Design review of a nanobody against ribosomal protein bS20

The starting design was a 123-residue nanobody (VHH), modelled against two helices and an adjoining loop of small ribosomal subunit protein bS20 from Planctomycetota. Every structure and binding outcome described here was computed, not measured.

Target sequence: MPNSNSATKRLRQNVTRRDRNRAVKSDLRTQLRKVHAAVAAGDVATAEAEFIVVAKKLDQAGSSKIMHRNTASRTKSRLQKAIKAVKQKAAQ

Starting nanobody: QVQLVESGGGLVQAGGSLRLSCAASGFTSSSYAMGWYRQAPGKEREFVAAIYISDGSTYYADSVKGRFTISRDNAKNTVYLQMNSLKPEDTAVYYCAVTELRGGSYVNLRFYWGQGTQVTVSS

Backbone model:
């Protein structure tokens, strides 16, 4: 029988790392959806509160290279523009 | 082209109830929300309630929480606002609003407004 405990351990570590990264990306999609939904609903107060949460998560993802830094920055900018647009339309 | 048809406004005594309806058509995307704003004379139009269609999440202004309920009929792209325990402060023109994400991105956010329906709550 093959005696390769190092190979088995390495496979388990790779699976754990992949699961962790997938969980971070899934959480980001969930948080982005919350901001998107609040913006679409016109609930500026909720959108601003959720934006603070997702902005931190985007910065963390960019720093850990789970997401490219430029992608994280563009995403934040787009959300800020969307919130501003809803605020302006509600004031009209 | 997006079309909104509102109904259900009227005159009601304080403590009473009304149910508003808004039917929407002409959307090309599943990423949209439907909801209600209101505007009292001399005041800014304010958010009341909304539902995000893709996941059913509901949102309420603090002033209406516990009294108003938004719901939907997915088969008809119709939302309802059940307004209970109405107060004179709820008197306003109520506008249906739809926000659509065309192409599935925040860059193409589109807003559509209904013509409004009057709700008058007498004391």
């Amino acid at each position: 029988m093959p005696n390769s405990n190092s190979a088995t351990k390495r496979l388990r570590q790779n699976v754990t790392r992949r699961d962790r990264n997938r969980a971070v990306k899934s959480d980001l999609r969930t948080q982005l959806r919350k901001v998107h939904a609040a913006v679409a609903a016109g609930d500026v107060a909720t959108a601003e509160a959720e934006f603070i949460v997702v902005a931190k998560k985007l910065d963390q993802a960019g720093s850990s290279k789970i997401m490219h830094r430029n992608t994280a920055s563009r995403t934040k900018s787009r959300l800020q523009k969307a919130i501003k647009a809803v605020k302006q339309k509600a004031a009209q | 082209q997006v079309q909104l048809v509102e109904s259900g406004g009227g005159l009601v005594q304080a403590g009473g109830s009304l149910r508003l309806s808004c039917a929407a058509s002409g959307f090309t995307s599943s990423s949209y929300a439907m909801g209600w704003y209101r505007q009292a004379p001399g005041k800014e139009r304010e958010f009341v309630a909304a539902i995000y269609i893709s996941d059913g999440s509901t949102y309420y202004a603090d002033s209406v929480k516990g009294r108003f309920t938004i719901s939907r009929d997915n088969a008809k792209n119709t939302v309802y606002l059940q307004m209970n325990s109405l107060k004179p402060e709820d008197t306003a023109v109520y506008y249906c609003a739809v926000t659509e994400l065309r192409g599935g991105s925040y860059v193409n956010l589109r807003f559509y407004w209904g013509q409004g329906t009057q709700v008058t709550v007498s004391s």

Numbering is sequential along each chain, and residues belong to the binder unless marked as the target's. In CDR2, A50, Y52 and Y59 together covered an alanine-rich patch made of target A37, A38, A40 and A41. Framework F47 lay against the target loop at G42 and D43, while Y37 hydrogen-bonded to the backbone of target G42. In CDR3, T99 bonded to the backbone of target A40, Y106 rested on target H36, and F111 met target V86 and K89.

Round 1 combined L101T and Y106S, which were predicted to reduce affinity compared with the start. L101 had no consistent contact, whereas Y106 had leaned on target H36. The variant could not be placed reliably, possibly because serine lacks the ring that made that contact.

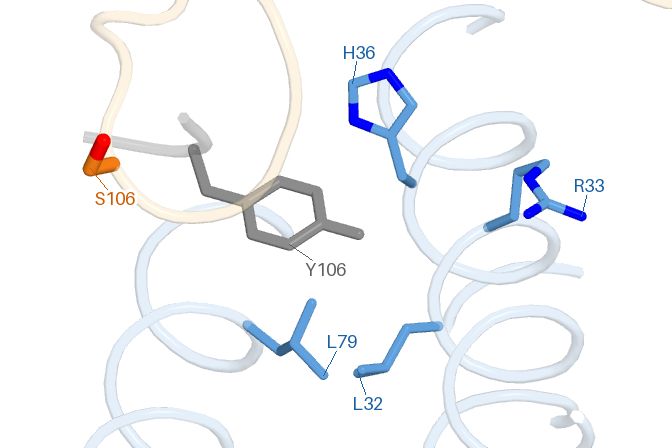
Y106S near target L32, R33, H36 and L79, with the old side chain gray, the new one orange and target residues blue. These views use one predicted model apiece and draw its polar contacts as dashes; only those that persist from model to model count as bonds in the text.

In round 2, with Y32L and Y52F, the modelled interaction was strengthened. L32 reached target A40, where Y32 had made no steady contact, and the ring at 52 moved from target A37 and A40 to A40 and A41. Leucine and phenylalanine plausibly suited these alanine methyl groups, though neither was tested alone. Both substitutions were carried forward.

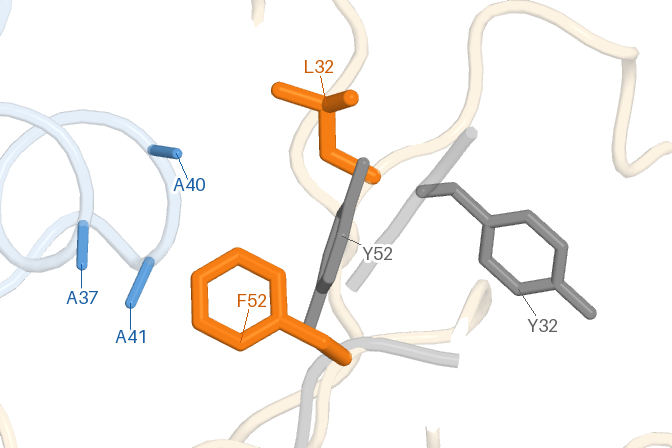
Y52F and Y32L beside target A37, A40 and A41.

After A50Y and F111L in round 3, the binder showed a large predicted loss in affinity relative to the best design so far. A50 had only grazed target A41, while F111 had spanned target G42, V86, K89 and A90. No dependable pose emerged. Tyrosine may have crowded the first site, or leucine underfilled the second.

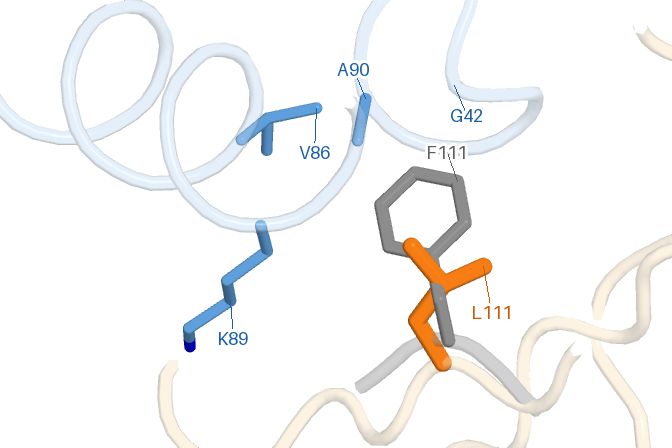
F111L with target G42, V86, K89 and A90.

Round 4 brought V107P and F111W, and computed affinity was greatly diminished. V107 had touched target K81 and A85 and formed a backbone hydrogen bond with target K89. Proline restricts the backbone and lacks an amide hydrogen, and tryptophan needs more room than phenylalanine, so either could explain why the variant found no clear placement.

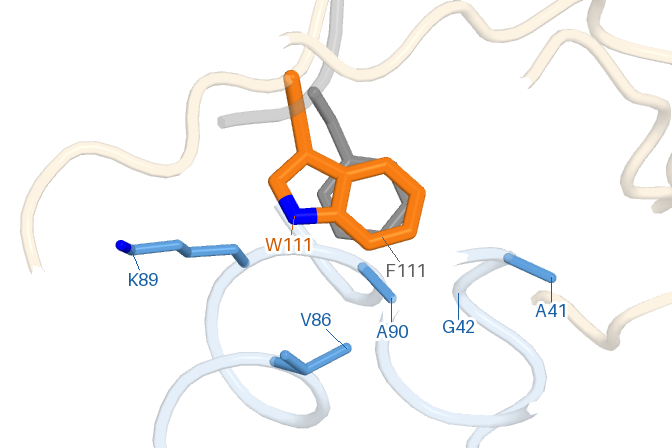
F111W with target A41, G42, V86, K89 and A90.

In round 5, L109A and F111L were predicted to reduce affinity sharply. Both original side chains had rested on target V86. Shrinking them together probably removed hydrophobic cover from that valine, although the resulting pose was too uncertain to show it.

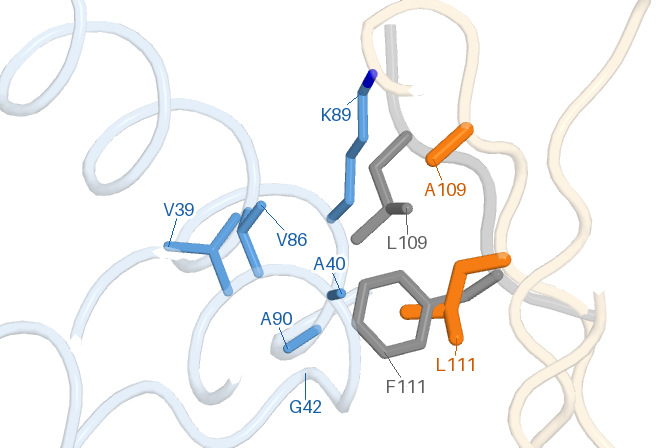
F111L and L109A around target V86, K89 and A90.

In the Y106Q and F111W variant of round 6, the modelled interaction was much weaker. Y106 had by then been sitting on target V39 and A40, a nonpolar surface that glutamine would be expected to cover poorly. With no reliable pose and both positions changed, its effect could not be separated from the larger ring at 111.

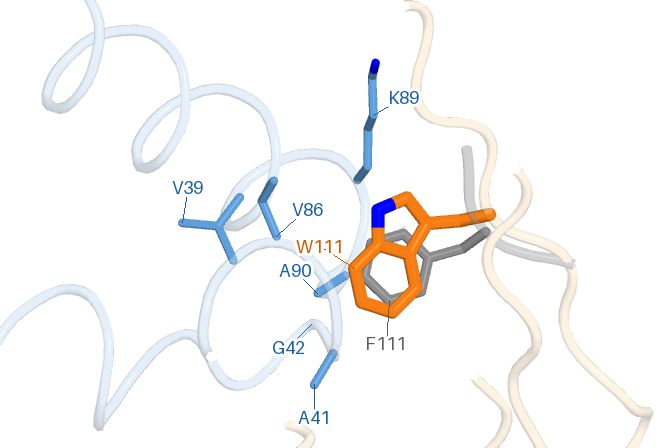
F111W near target V39, G42, V86 and K89.

After T99M and V107T in round 7, predicted affinity fell steeply and the binding arrangement became uncertain. Methionine has no hydroxyl to replace the bond from T99 to the backbone of target A40. Threonine at 107 also added polarity where valine had met target K81 and A85. Either could have contributed.

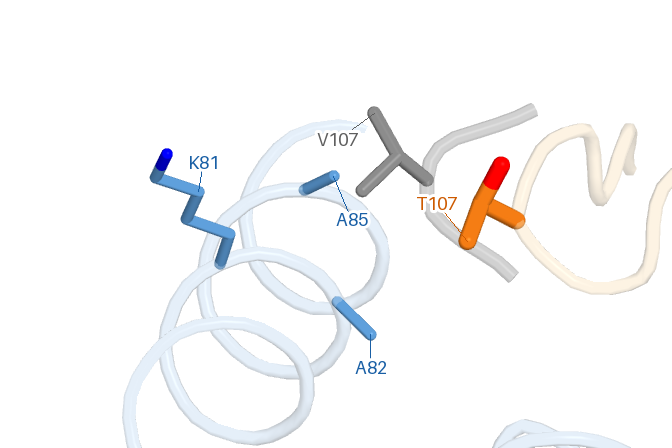
V107T beside target K81, A82 and A85.

For F52Y and Y106D in round 8, computed affinity was diminished, with no trustworthy pose. The first restored a hydroxyl to the ring that had covered target A40 and A41. The second, perhaps the more disruptive, replaced the ring on target V39 and A40 with a charge that is costly to bury.

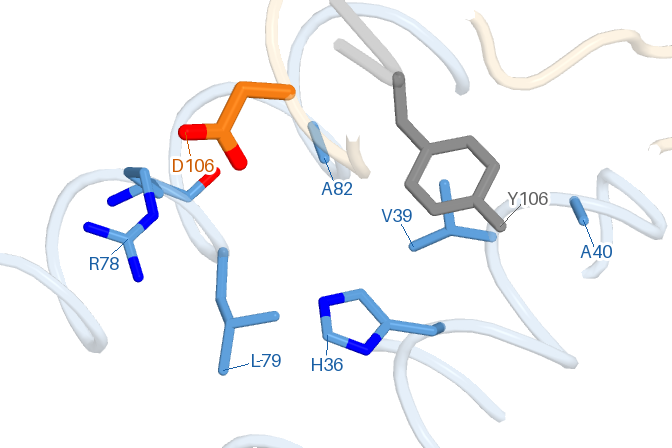
Y106D among target H36, V39, A40 and A82.

Round 9 paired Y59P with Y106G and was predicted to lower affinity greatly. These removed the rings lying on target A37 and on target V39 and A40, respectively, and the binder no longer docked convincingly. Proline's rigidity and glycine's flexibility may also have altered the backbone.

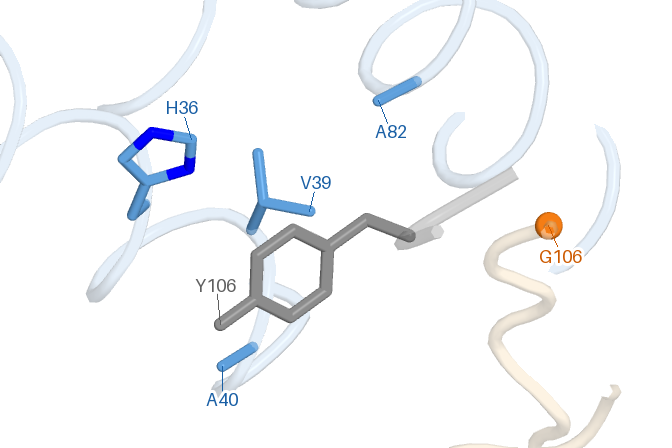
Y106G with target H36, V39, A40 and A82.

With A33Y and F111Y in round 10, the modelled interaction was weakened. A33 had just brushed target A40, perhaps leaving little room for a ring, and tyrosine at 111 added a hydroxyl to the side chain that had met target V86 and A90. The variant's placement was too doubtful to test either explanation.

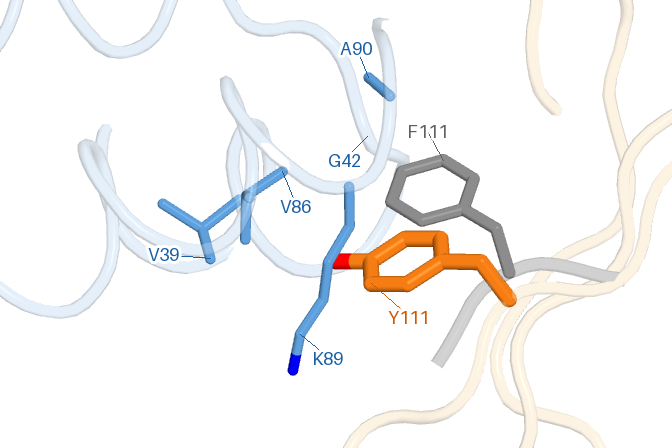
F111Y near target G42, V86, K89 and A90.

After F52D and F111Q in round 11, the binder showed a large loss in expected affinity and no settled pose. F52 had covered target A40 and A41, and F111 had bridged the target's loop and its V86 helix. Polar replacements presumably gave up hydrophobic packing at both sites.

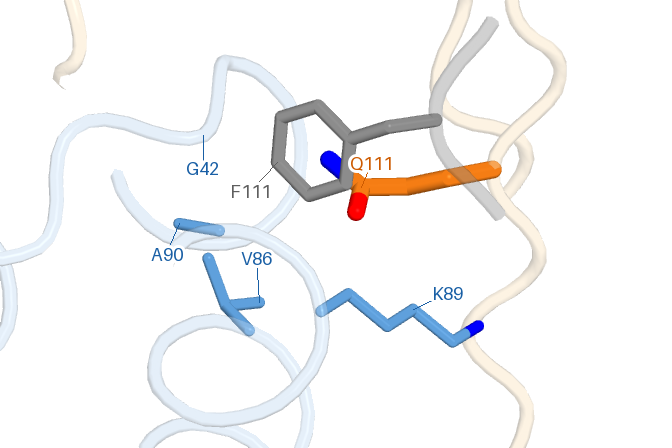
F111Q with target G42, V86, K89 and A90.

Round 12 introduced A33I and L109N, and computed affinity declined. Isoleucine added bulk at a position close to target A40, while asparagine replaced the leucine on target V86. Crowding or lost nonpolar contact could account for the poorly defined complex. The round 2 design remained the best so far.

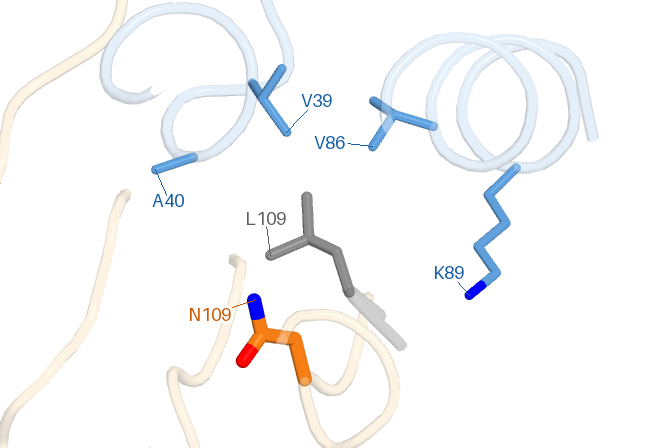
L109N near target V39, A40, V86 and K89.

In round 13, T99R and R102P were predicted to enhance affinity greatly. T99 had bonded only to the backbone of target A40, whereas R99 bonded to the backbones of target A40 and A41 and lay along target A41 and G42. Arginine's long reach and hydrogen-bond donors probably suited the carbonyls exposed at this helix end. Y59 also gained a hydrogen bond to target D43, while V107 lost its bond with target K89. Position 102 made no lasting contact before or after, but proline might have helped shape CDR3. Both substitutions were kept.

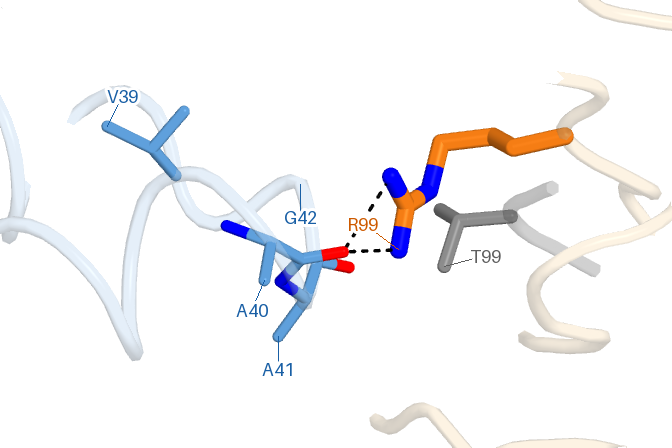
T99R beside target V39, A40, A41 and G42.

In the F52R and Y59D variant of round 14, the modelled interaction was severely weakened, leaving no credible pose. Both rings had covered the target's alanine patch, and Y59 had bonded to target D43. Charged side chains probably matched the patch badly, and aspartate may have been repelled by target D43.

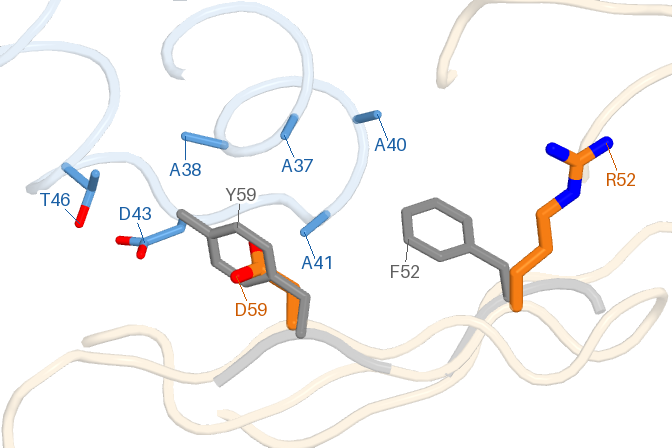
Y59D and F52R with target A37, A38, A40, A41 and D43.

After F52R and L109F in round 15, the binder showed a large predicted loss in affinity. R52 gave up the contacts with target A40 and A41, and Y59 lost its hold on target A38 and D43. F109 kept target V86 and K89, adding contact with target A85 and a backbone bond with target K89. The losses in CDR2 apparently outweighed the new contacts.

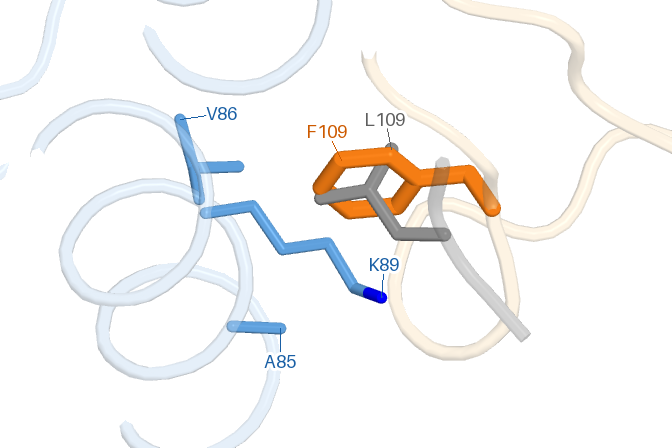
L109F against target A85, V86 and K89.

Round 16 applied L32Y and R99Y to the round 13 design, and computed affinity improved. L32 had been making only glancing contact with target A40, whereas the restored tyrosine hydrogen-bonded to its backbone. Y99 kept the bond and packing at target A41 but let go of target A40 and G42. The tyrosines thus divided the bonding that arginine had done alone, suggesting that the best choice at 32 depended on its neighbours. Both were retained.

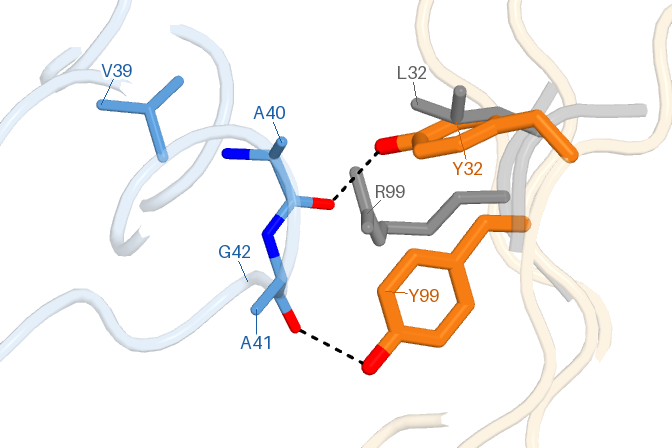
R99Y and L32Y beside target V39, A40, A41 and G42.

The round 16 design was the best overall and was predicted to bind far better than the start. Its net substitutions were Y52F, T99Y and R102P.

Final nanobody: QVQLVESGGGLVQAGGSLRLSCAASGFTSSSYAMGWYRQAPGKEREFVAAIFISDGSTYYADSVKGRFTISRDNAKNTVYLQMNSLKPEDTAVYYCAVYELPGGSYVNLRFYWGQGTQVTVSS

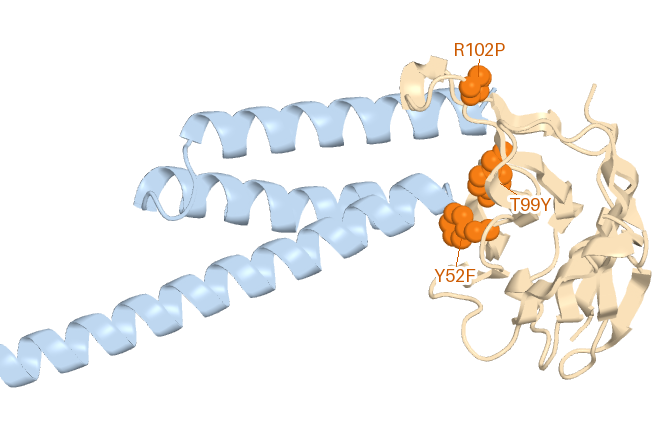
The whole final complex, with the target pale blue, the binder pale orange and side chains that differ from the start as orange spheres.

For this target, the predictions favored aromatic cover over the alanine patch, supplied by F52 and Y59, with F47 on the adjoining loop. They also favored side chains able to donate hydrogen bonds around the helix end: Y32, Y99 and Y37 reached the backbones of target A40, A41 and G42, respectively, and Y59 bonded to target D43. Arginine also served at 99. The target helix carrying V86, K89 and A90 was met by Y106, L109 and F111, and no variant that replaced any of these hydrophobic residues came out ahead.

Because substitutions always came in pairs, preferences at single positions remain inferences. Within that limit, the predictions favored keeping 33 and 50 small, tyrosine at 106, leucine at 109 and phenylalanine at 111, even over other aromatics. They argued against charge at 52 or 59, proline at 59 or 107, and small or strongly polar replacements for the hydrophobic contacts of CDR3.